# Minibinder variants against ribosome maturation factor RimM

The target was ribosome maturation factor RimM from Pseudomonadota.

Target sequence: MPQPEDAWTVLGRISGVYGVRGWVKVFSFTQSREGILDYPLWHLGSVRRPVRVLEGRLQAGGIVAHLEGIDDRDTAAALVGQDITVPVSALPALPDGEFYWFQLQGLAVVNLDDERLGTVAGLLETGANDVLVVHDAQGTEILIPWDAHAAAGVDLEQGRITVDWQRDW

Starting binder sequence: SADREFVREFLAVLEEAVAAAERGDEATFRRKREELRRIVEKYGRRSRHLRAMARFLDNLDPNYLRFLRDFLRMVRRFWARLQ

The predicted pose of the binder on its target:
Amino acid sequence: MPQPEDAWTVLGRISGVYGVRGWVKVFSFTQSREGILDYPLWHLGSVRRPVRVLEGRLQAGGIVAHLEGIDDRDTAAALVGQDITVPVSALPALPDGEFYWFQLQGLAVVNLDDERLGTVAGLLETGANDVLVVHDAQGTEILIPWDAHAAAGVDLEQGRITVDWQRDW
Amino acid sequence: SADREFVREFLAVLEEAVAAAERGDEATFRRKREELRRIVEKYGRRSRHLRAMARFLDNLDPNYLRFLRDFLRMVRRFWARLQ
């Protein structure tokens, strides 16, 4: 499980230069593309250099932003390819029943009979709802639908998720 | 038994569906997906394995090969356990 102050998450990447006054293009990984602009302080690159966002907007080519201290094309160009990260503590609280993936990884998985099924190892994208990947004690992959019932069974404080699943399913 | 009959029939069609997805044959994949739905309907609620498999029917998409392969592996394990 991530540590609050030392854990980081990637929100996007500097993808290009916009104009000659230091603006940058941003490829956003947030659910809503412009959600990355809700973070006034970004951390860039592997060293996580803190940079304040002065202004940003969504436009036809994606997100553009003006960063403090980045005021000409050459300075902006040096940032292209850098990841945009924030500390996990800066993430907004999600509504009840919604979770970031990093919160689910490593949780103990139990069923309604309180039998341990394994540990959350991953999430698989499908054509519909995602699917939890759970590794049992032998390392065998167990697939469990990630749906509202599974989400309701998450207990981050206890470090576990209760699912409607049987050991021999 | 009903479990053995269901898993045998379901697995045979699932193998073909995954093979079709791997070669990019979406038309065959869709036909096999419909066959899987019919197999689930045929056996009704007679099997716990049917309930588990039925929960994944809407997830079957020819463009999500990692899930399809993992799902096939899971069904193969169910079949092996029933022998």

All structures and binding outcomes described here were predicted by computation, and none was measured.

## Helix 3 and the target's W165 and W169

R48K, in helix 3 of the starting binder, was predicted to be helpful. R48 had rested against the target's W169, whereas the shorter lysine only grazed it. The positive charge was preserved, and the reduced contact did not explain the gain. This variant became the current lead.

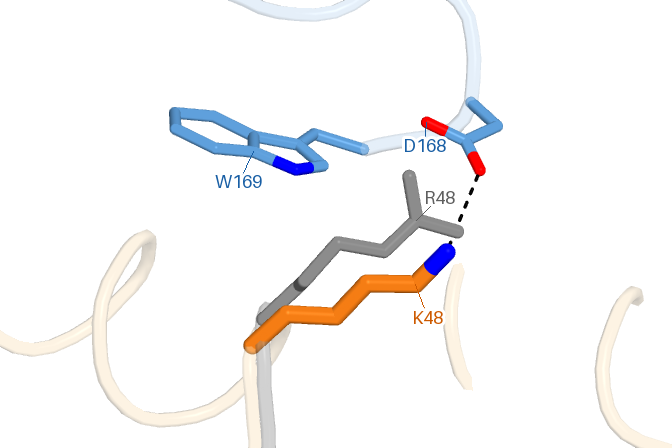
R48K near the target's D168 and W169, with the old side chain in gray, the new one in orange and target residues in blue. The close-ups each come from a single predicted structure, whose polar contacts are dashed; the text counts only contacts that most of the models share.

Pairing R55H with N59S in helix 3 gave a large predicted loss against the current lead. R55 had lain against the target's P145 and W165, with a salt bridge to D147 and a hydrogen bond to the D164 backbone. The binder's N59 had hydrogen-bonded to the target's T126 and the backbone of N129. The variant could not be placed reliably on the target. Both replacements may have been too short to keep those bonds, but their effects could not be separated.

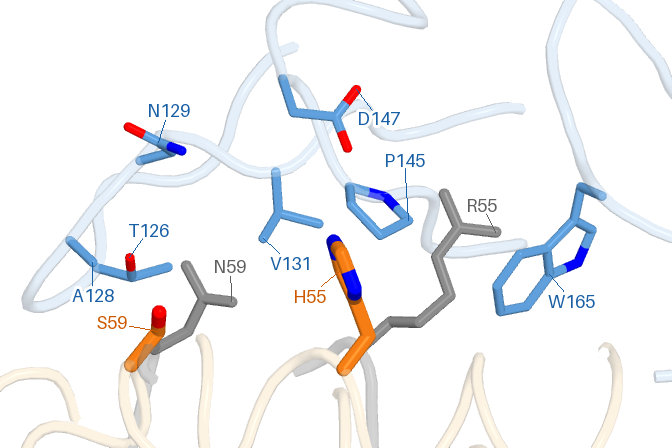
R55H and N59S overlaid on the earlier pose, near the target's T126, N129, P145, D147 and W165.

## Helix 4 and the target's strands

D61L in the binder's loop, together with F67P in helix 4, was computed to be highly unfavorable. D61 had sat against the target's G127, and the F67 ring had covered the target's T126 and V131. No dependable binding pose emerged. Proline would remove the ring and could distort the helix, although the loop substitution may also have contributed.

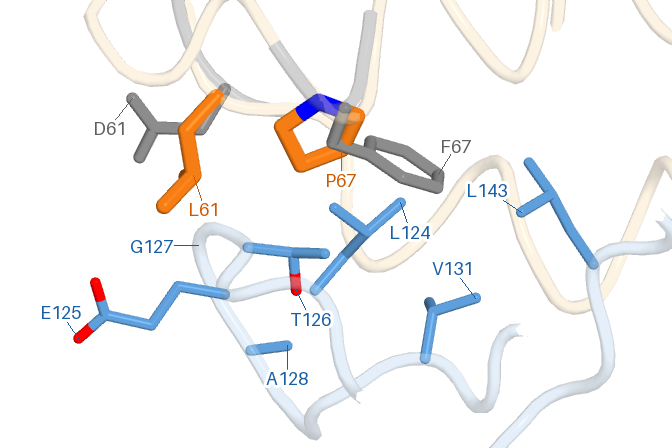
D61L and F67P overlaid on the earlier pose, near the target's L124, T126, G127 and V131.

F71L in helix 4 made the binder much less likely to bind, by the model. F71 had only brushed the target's L143, yet with leucine the binder's placement became uncertain. So small a contact did not account for the result. The ring may instead have supported the binder's own packing behind the interface.

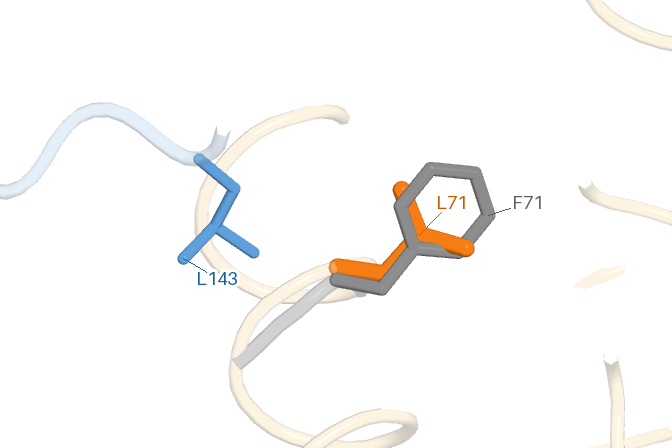
F71L overlaid on the earlier pose, beside the target's L143.

On its own, F67Y was predicted to be very harmful. The phenylalanine had nestled against the target's T126 and V131, while the tyrosine variant had no trustworthy pose. Tyrosine adds only a hydroxyl, which suggested that this site lacked either room for it or a hydrogen-bonding partner.

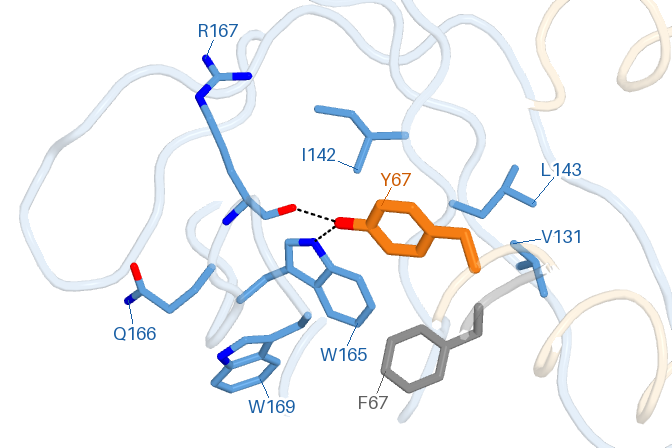
F67Y, shown with target residues including V131, L143, W165 and W169.

## Helix 3 and the rim of the interface

L50A in helix 3 brought a predicted gain. Neither side chain made steady contact with the target. Elsewhere, the binder's K48 settled against the target's W169, while its A52 lost contact with the target's W165 and its R55 lost the salt bridge to D147. The benefit was probably indirect, perhaps a shift in how the helix sat. L50A joined R48K in the current lead.

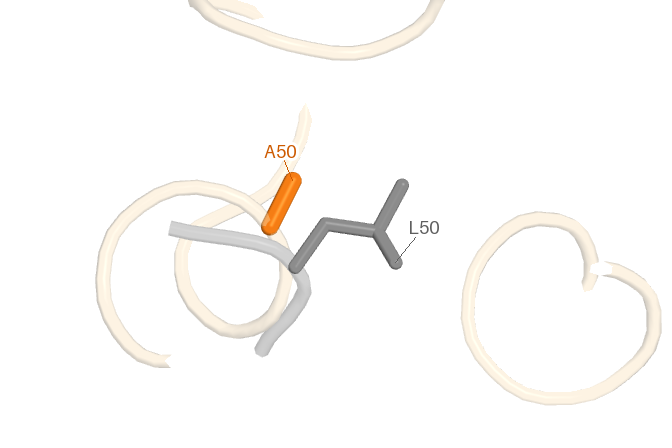
L50A, with the old binder overlaid on the new pose and no target residue close enough to be drawn.

N59L in helix 3 with F78S in helix 4 was predicted to be harmless but no improvement, and neither was kept. L59 touched the target's T126 and N129 without the asparagine's hydrogen bonds. S78 exchanged ring packing on the target's W169 for a hydrogen bond to its backbone. The binder's R55 and F56 also lost contact with the target's P145 and V131, respectively. The two exchanges may have offset each other, or each may have mattered little.

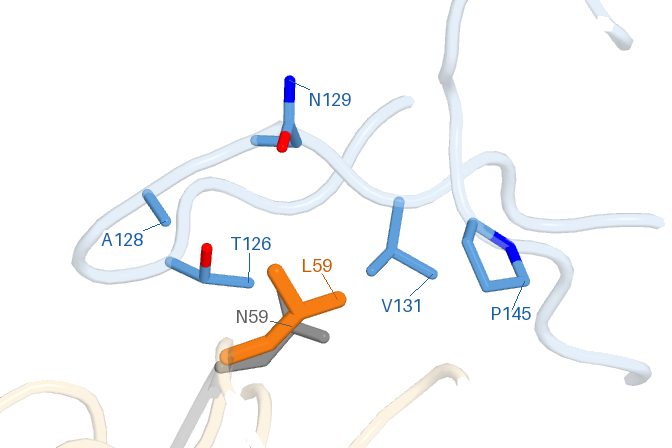
N59L beside the target's T126, A128 and N129.

## The binder's loop and the hydrophobic center

The combination of Y64F in the loop and R81Y in helix 4 was computed to be strongly unfavorable. Y64 had lain along the target's E125, T126 and G127, whereas R81 had hardly reached the target's W169. The model found no convincing arrangement for the variant. The missing hydroxyl at 64, the new ring at 81, or both could have been responsible.

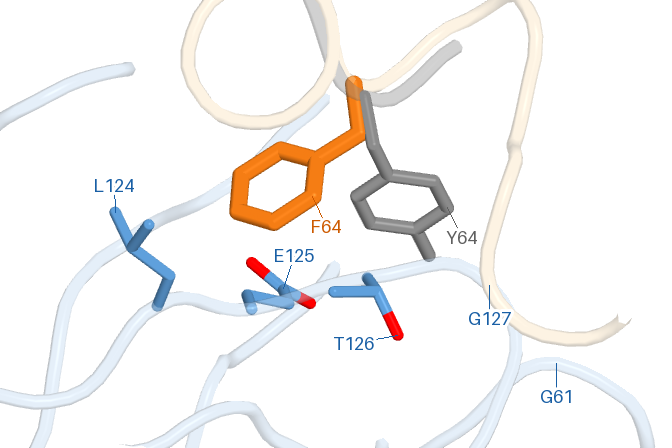
Y64F overlaid on the earlier pose, beside the target's E125, T126 and G127.

Y64R alone led to a large predicted loss. It removed the ring that had covered the target's loop from E125 to G127, and the binding pose became unreliable. Despite the target's acidic E125 nearby, a flexible positive side chain seemed a poor substitute for a flat aromatic surface.

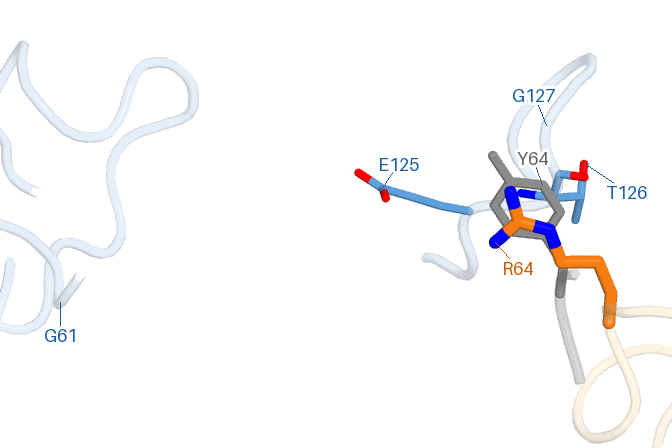
Y64R beside the target's E125, T126 and G127.

With F71W in helix 4, the binder was far less likely to bind, by the model. The phenylalanine's only contact had been a marginal one with the target's L143, and the tryptophan variant could not be positioned with confidence. Since the smaller leucine had also fared badly, this position appeared to need a particular size and shape.

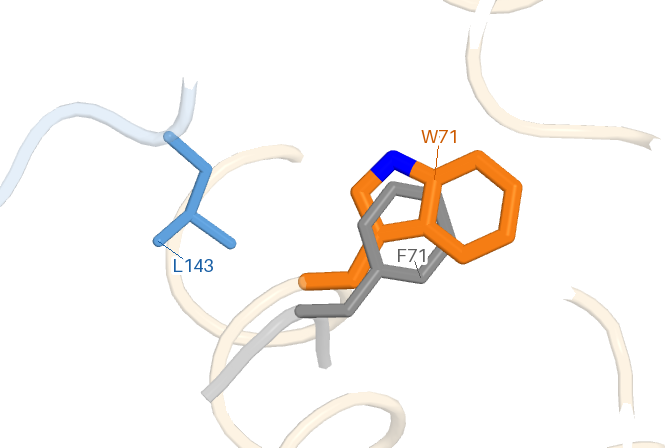
F71W near the target's L143.

F56W in helix 3 was predicted to be severely harmful. F56 had fitted among the target's V131, L143, P145 and W165, the hydrophobic center of the site. No credible pose was obtained with tryptophan, whose larger ring system probably did not fit that space.

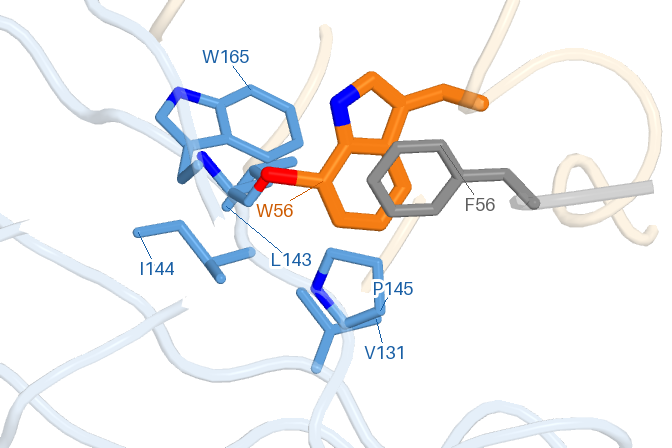
F56W with the target's V131, L143, I144, P145 and W165.

## Charged positions near the target's L124 and E141

D61I in the loop plus R73K in helix 4 produced a large predicted loss. Binder position 61 shifted its contact from the target's G127 to T126, and K73 did not keep the arginine's salt bridge to the target's E141. The binder's R55, Y64 and R66 lost packing against the target's W165, G127 and L124, respectively. Its A52 regained W165 and its R55 regained the D147 salt bridge, evidently without compensating. The broken E141 pairing was a plausible cause, but R73K was not tested alone.

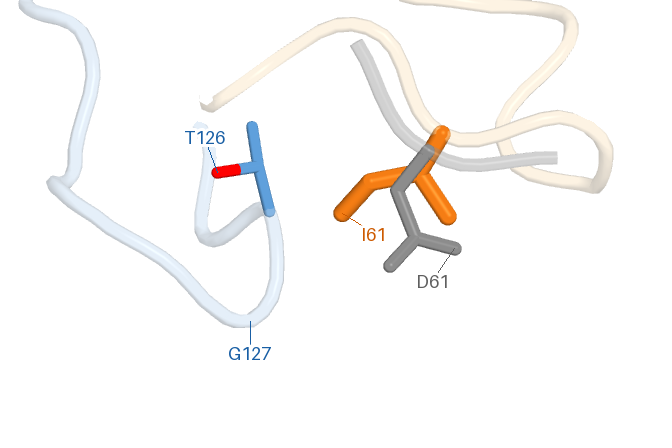
D61I beside the target's T126 and G127.

Two helix 4 substitutions, R66H and R81H, were together computed to be very unfavorable. R66 had leaned on the target's L124, which H66 scarcely reached, and H81 lost the faint contact with the target's W169. Arginine's long aliphatic stem may have covered the leucine better than histidine could, though either substitution might have driven the result.

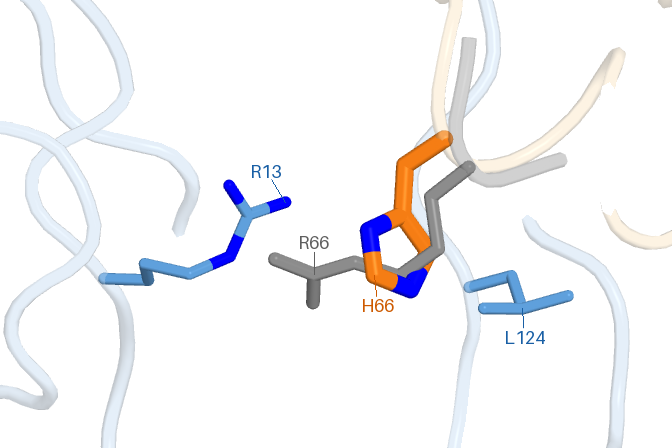
R66H with the target's R13 and L124.

D61N in the loop with D70A in helix 4 was computed to be favorable. D70 had touched the target's L124 while holding a negative charge close to the target's E141, whereas A70 sat against the target's L143. N61 only skimmed the target's T126 and G127, where the aspartate had rested on G127. The binder's N59 gained a hydrogen bond to the target's N129, and its F67 reached L124. Relief of charge repulsion was a likely explanation, although neither substitution was isolated. Both entered the current lead.

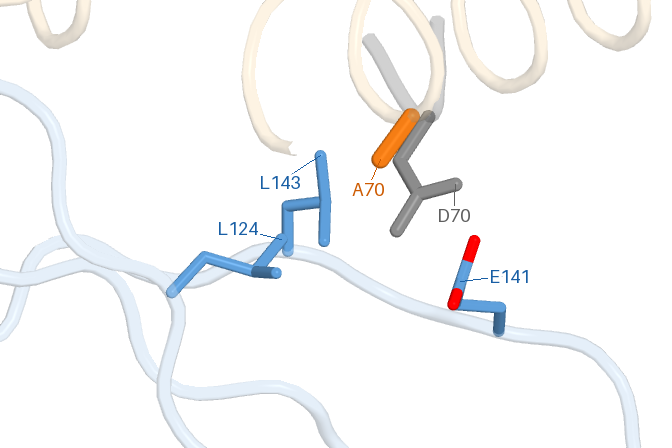
D70A among the target's L124, E141 and L143.

## The flanks and the pocket around the binder's F56

K48L in helix 3 and R77F in helix 4 made binding much less likely, by the model. In the current lead, K48 had formed a salt bridge with the target's D168 and lain against W169, but leucine kept only a glancing contact with W169. F77 still touched the target's T140 but lacked the arginine's hydrogen bond to the E141 backbone. The binder's R55 also lost the target's W165, and its N59 lost a hydrogen bond to N129. Nonpolar side chains seemed unable to replace the polar interactions on one or both flanks.

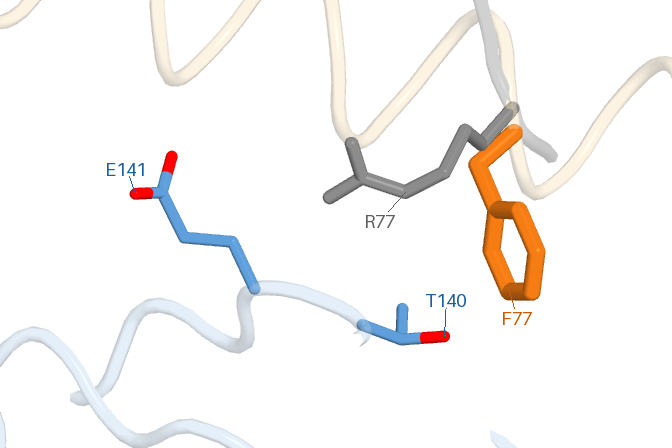
R77F beside the target's T140 and E141.

A large predicted loss followed from F56K. The ring had contacted the target's V131, L143, I144, P145 and W165, and the lysine variant had no well-defined pose. Burying a charge among these nonpolar residues would be expected to be costly.

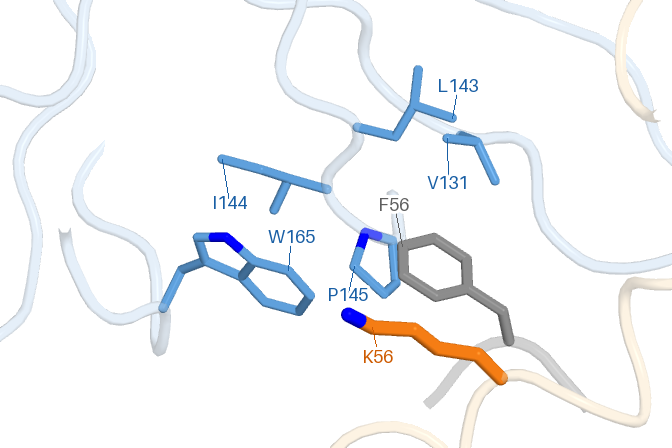
F56K overlaid on the earlier pose, among the target's V131, L143, I144, P145 and W165.

F56M combined with N61S in the loop was predicted to be very harmful. M56 still reached the target's V131, L143 and P145, but no longer I144 or W165. S61 retained only a light touch on the target's G127, and the binder's N59 lost a hydrogen bond to the target's N129. Incomplete filling of the pocket was consistent with the sensitivity of position 56, though N61S may have contributed.

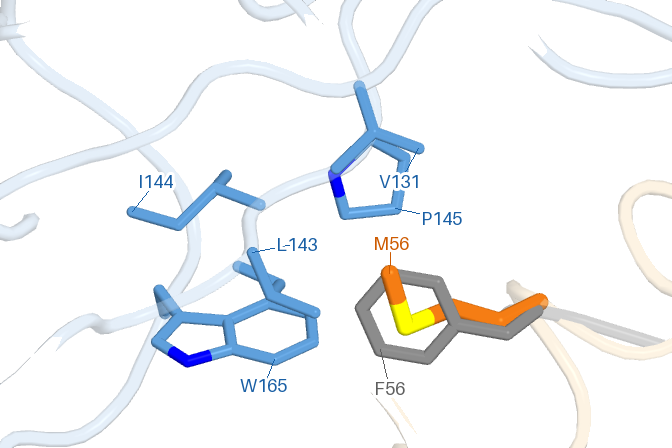
F56M with the target's V131, L143, I144, P145 and W165.

## The whole interface

The best design carried R48K, L50A, D61N and D70A. By the model, it was far more likely to bind than the starting binder, and its interface was predicted with confidence.

Best binder sequence: SADREFVREFLAVLEEAVAAAERGDEATFRRKREELRRIVEKYGRRSKHARAMARFLDNLNPNYLRFLRAFLRMVRRFWARLQ

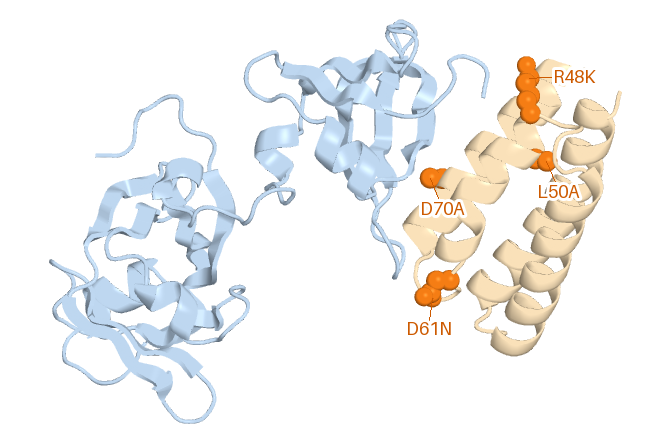
The whole complex, with the target in pale blue, the binder in pale orange and side chains that differ from the start as orange spheres.

The predictions favored a closely fitted hydrophobic center. The binder's F56 filled the target's patch of V131, L143, I144, P145 and W165, its F67 covered L124, T126 and V131, and its Y64 lay along the target's loop from E125 to G127. Phenylalanine was also preferred at binder position 71, despite little direct contact. The binder's A70 and M74 added nonpolar cover over the target's L143, as its A52 and F78 did over W169. Away from the contact surface, alanine was favored over leucine at binder position 50.

Around that center, the predictions favored long basic side chains on the binder: K48 by the target's D168 and W169, R55 across P145 and W165, R66 on L124, and R73 and R77 at E141. The binder's N59 supplied hydrogen bonds to the target's loop, although leucine was tolerated there alongside F78S. Most evidence for these rim positions came from paired substitutions and was therefore less certain.

The predictions argued against resizing the central aromatics or making them more polar, and against giving up the rim's polar contacts at the target's E141 and D168. They also favored the neutral pair N61 and A70 over the binder's two aspartates, one of which had faced the target's acidic E141.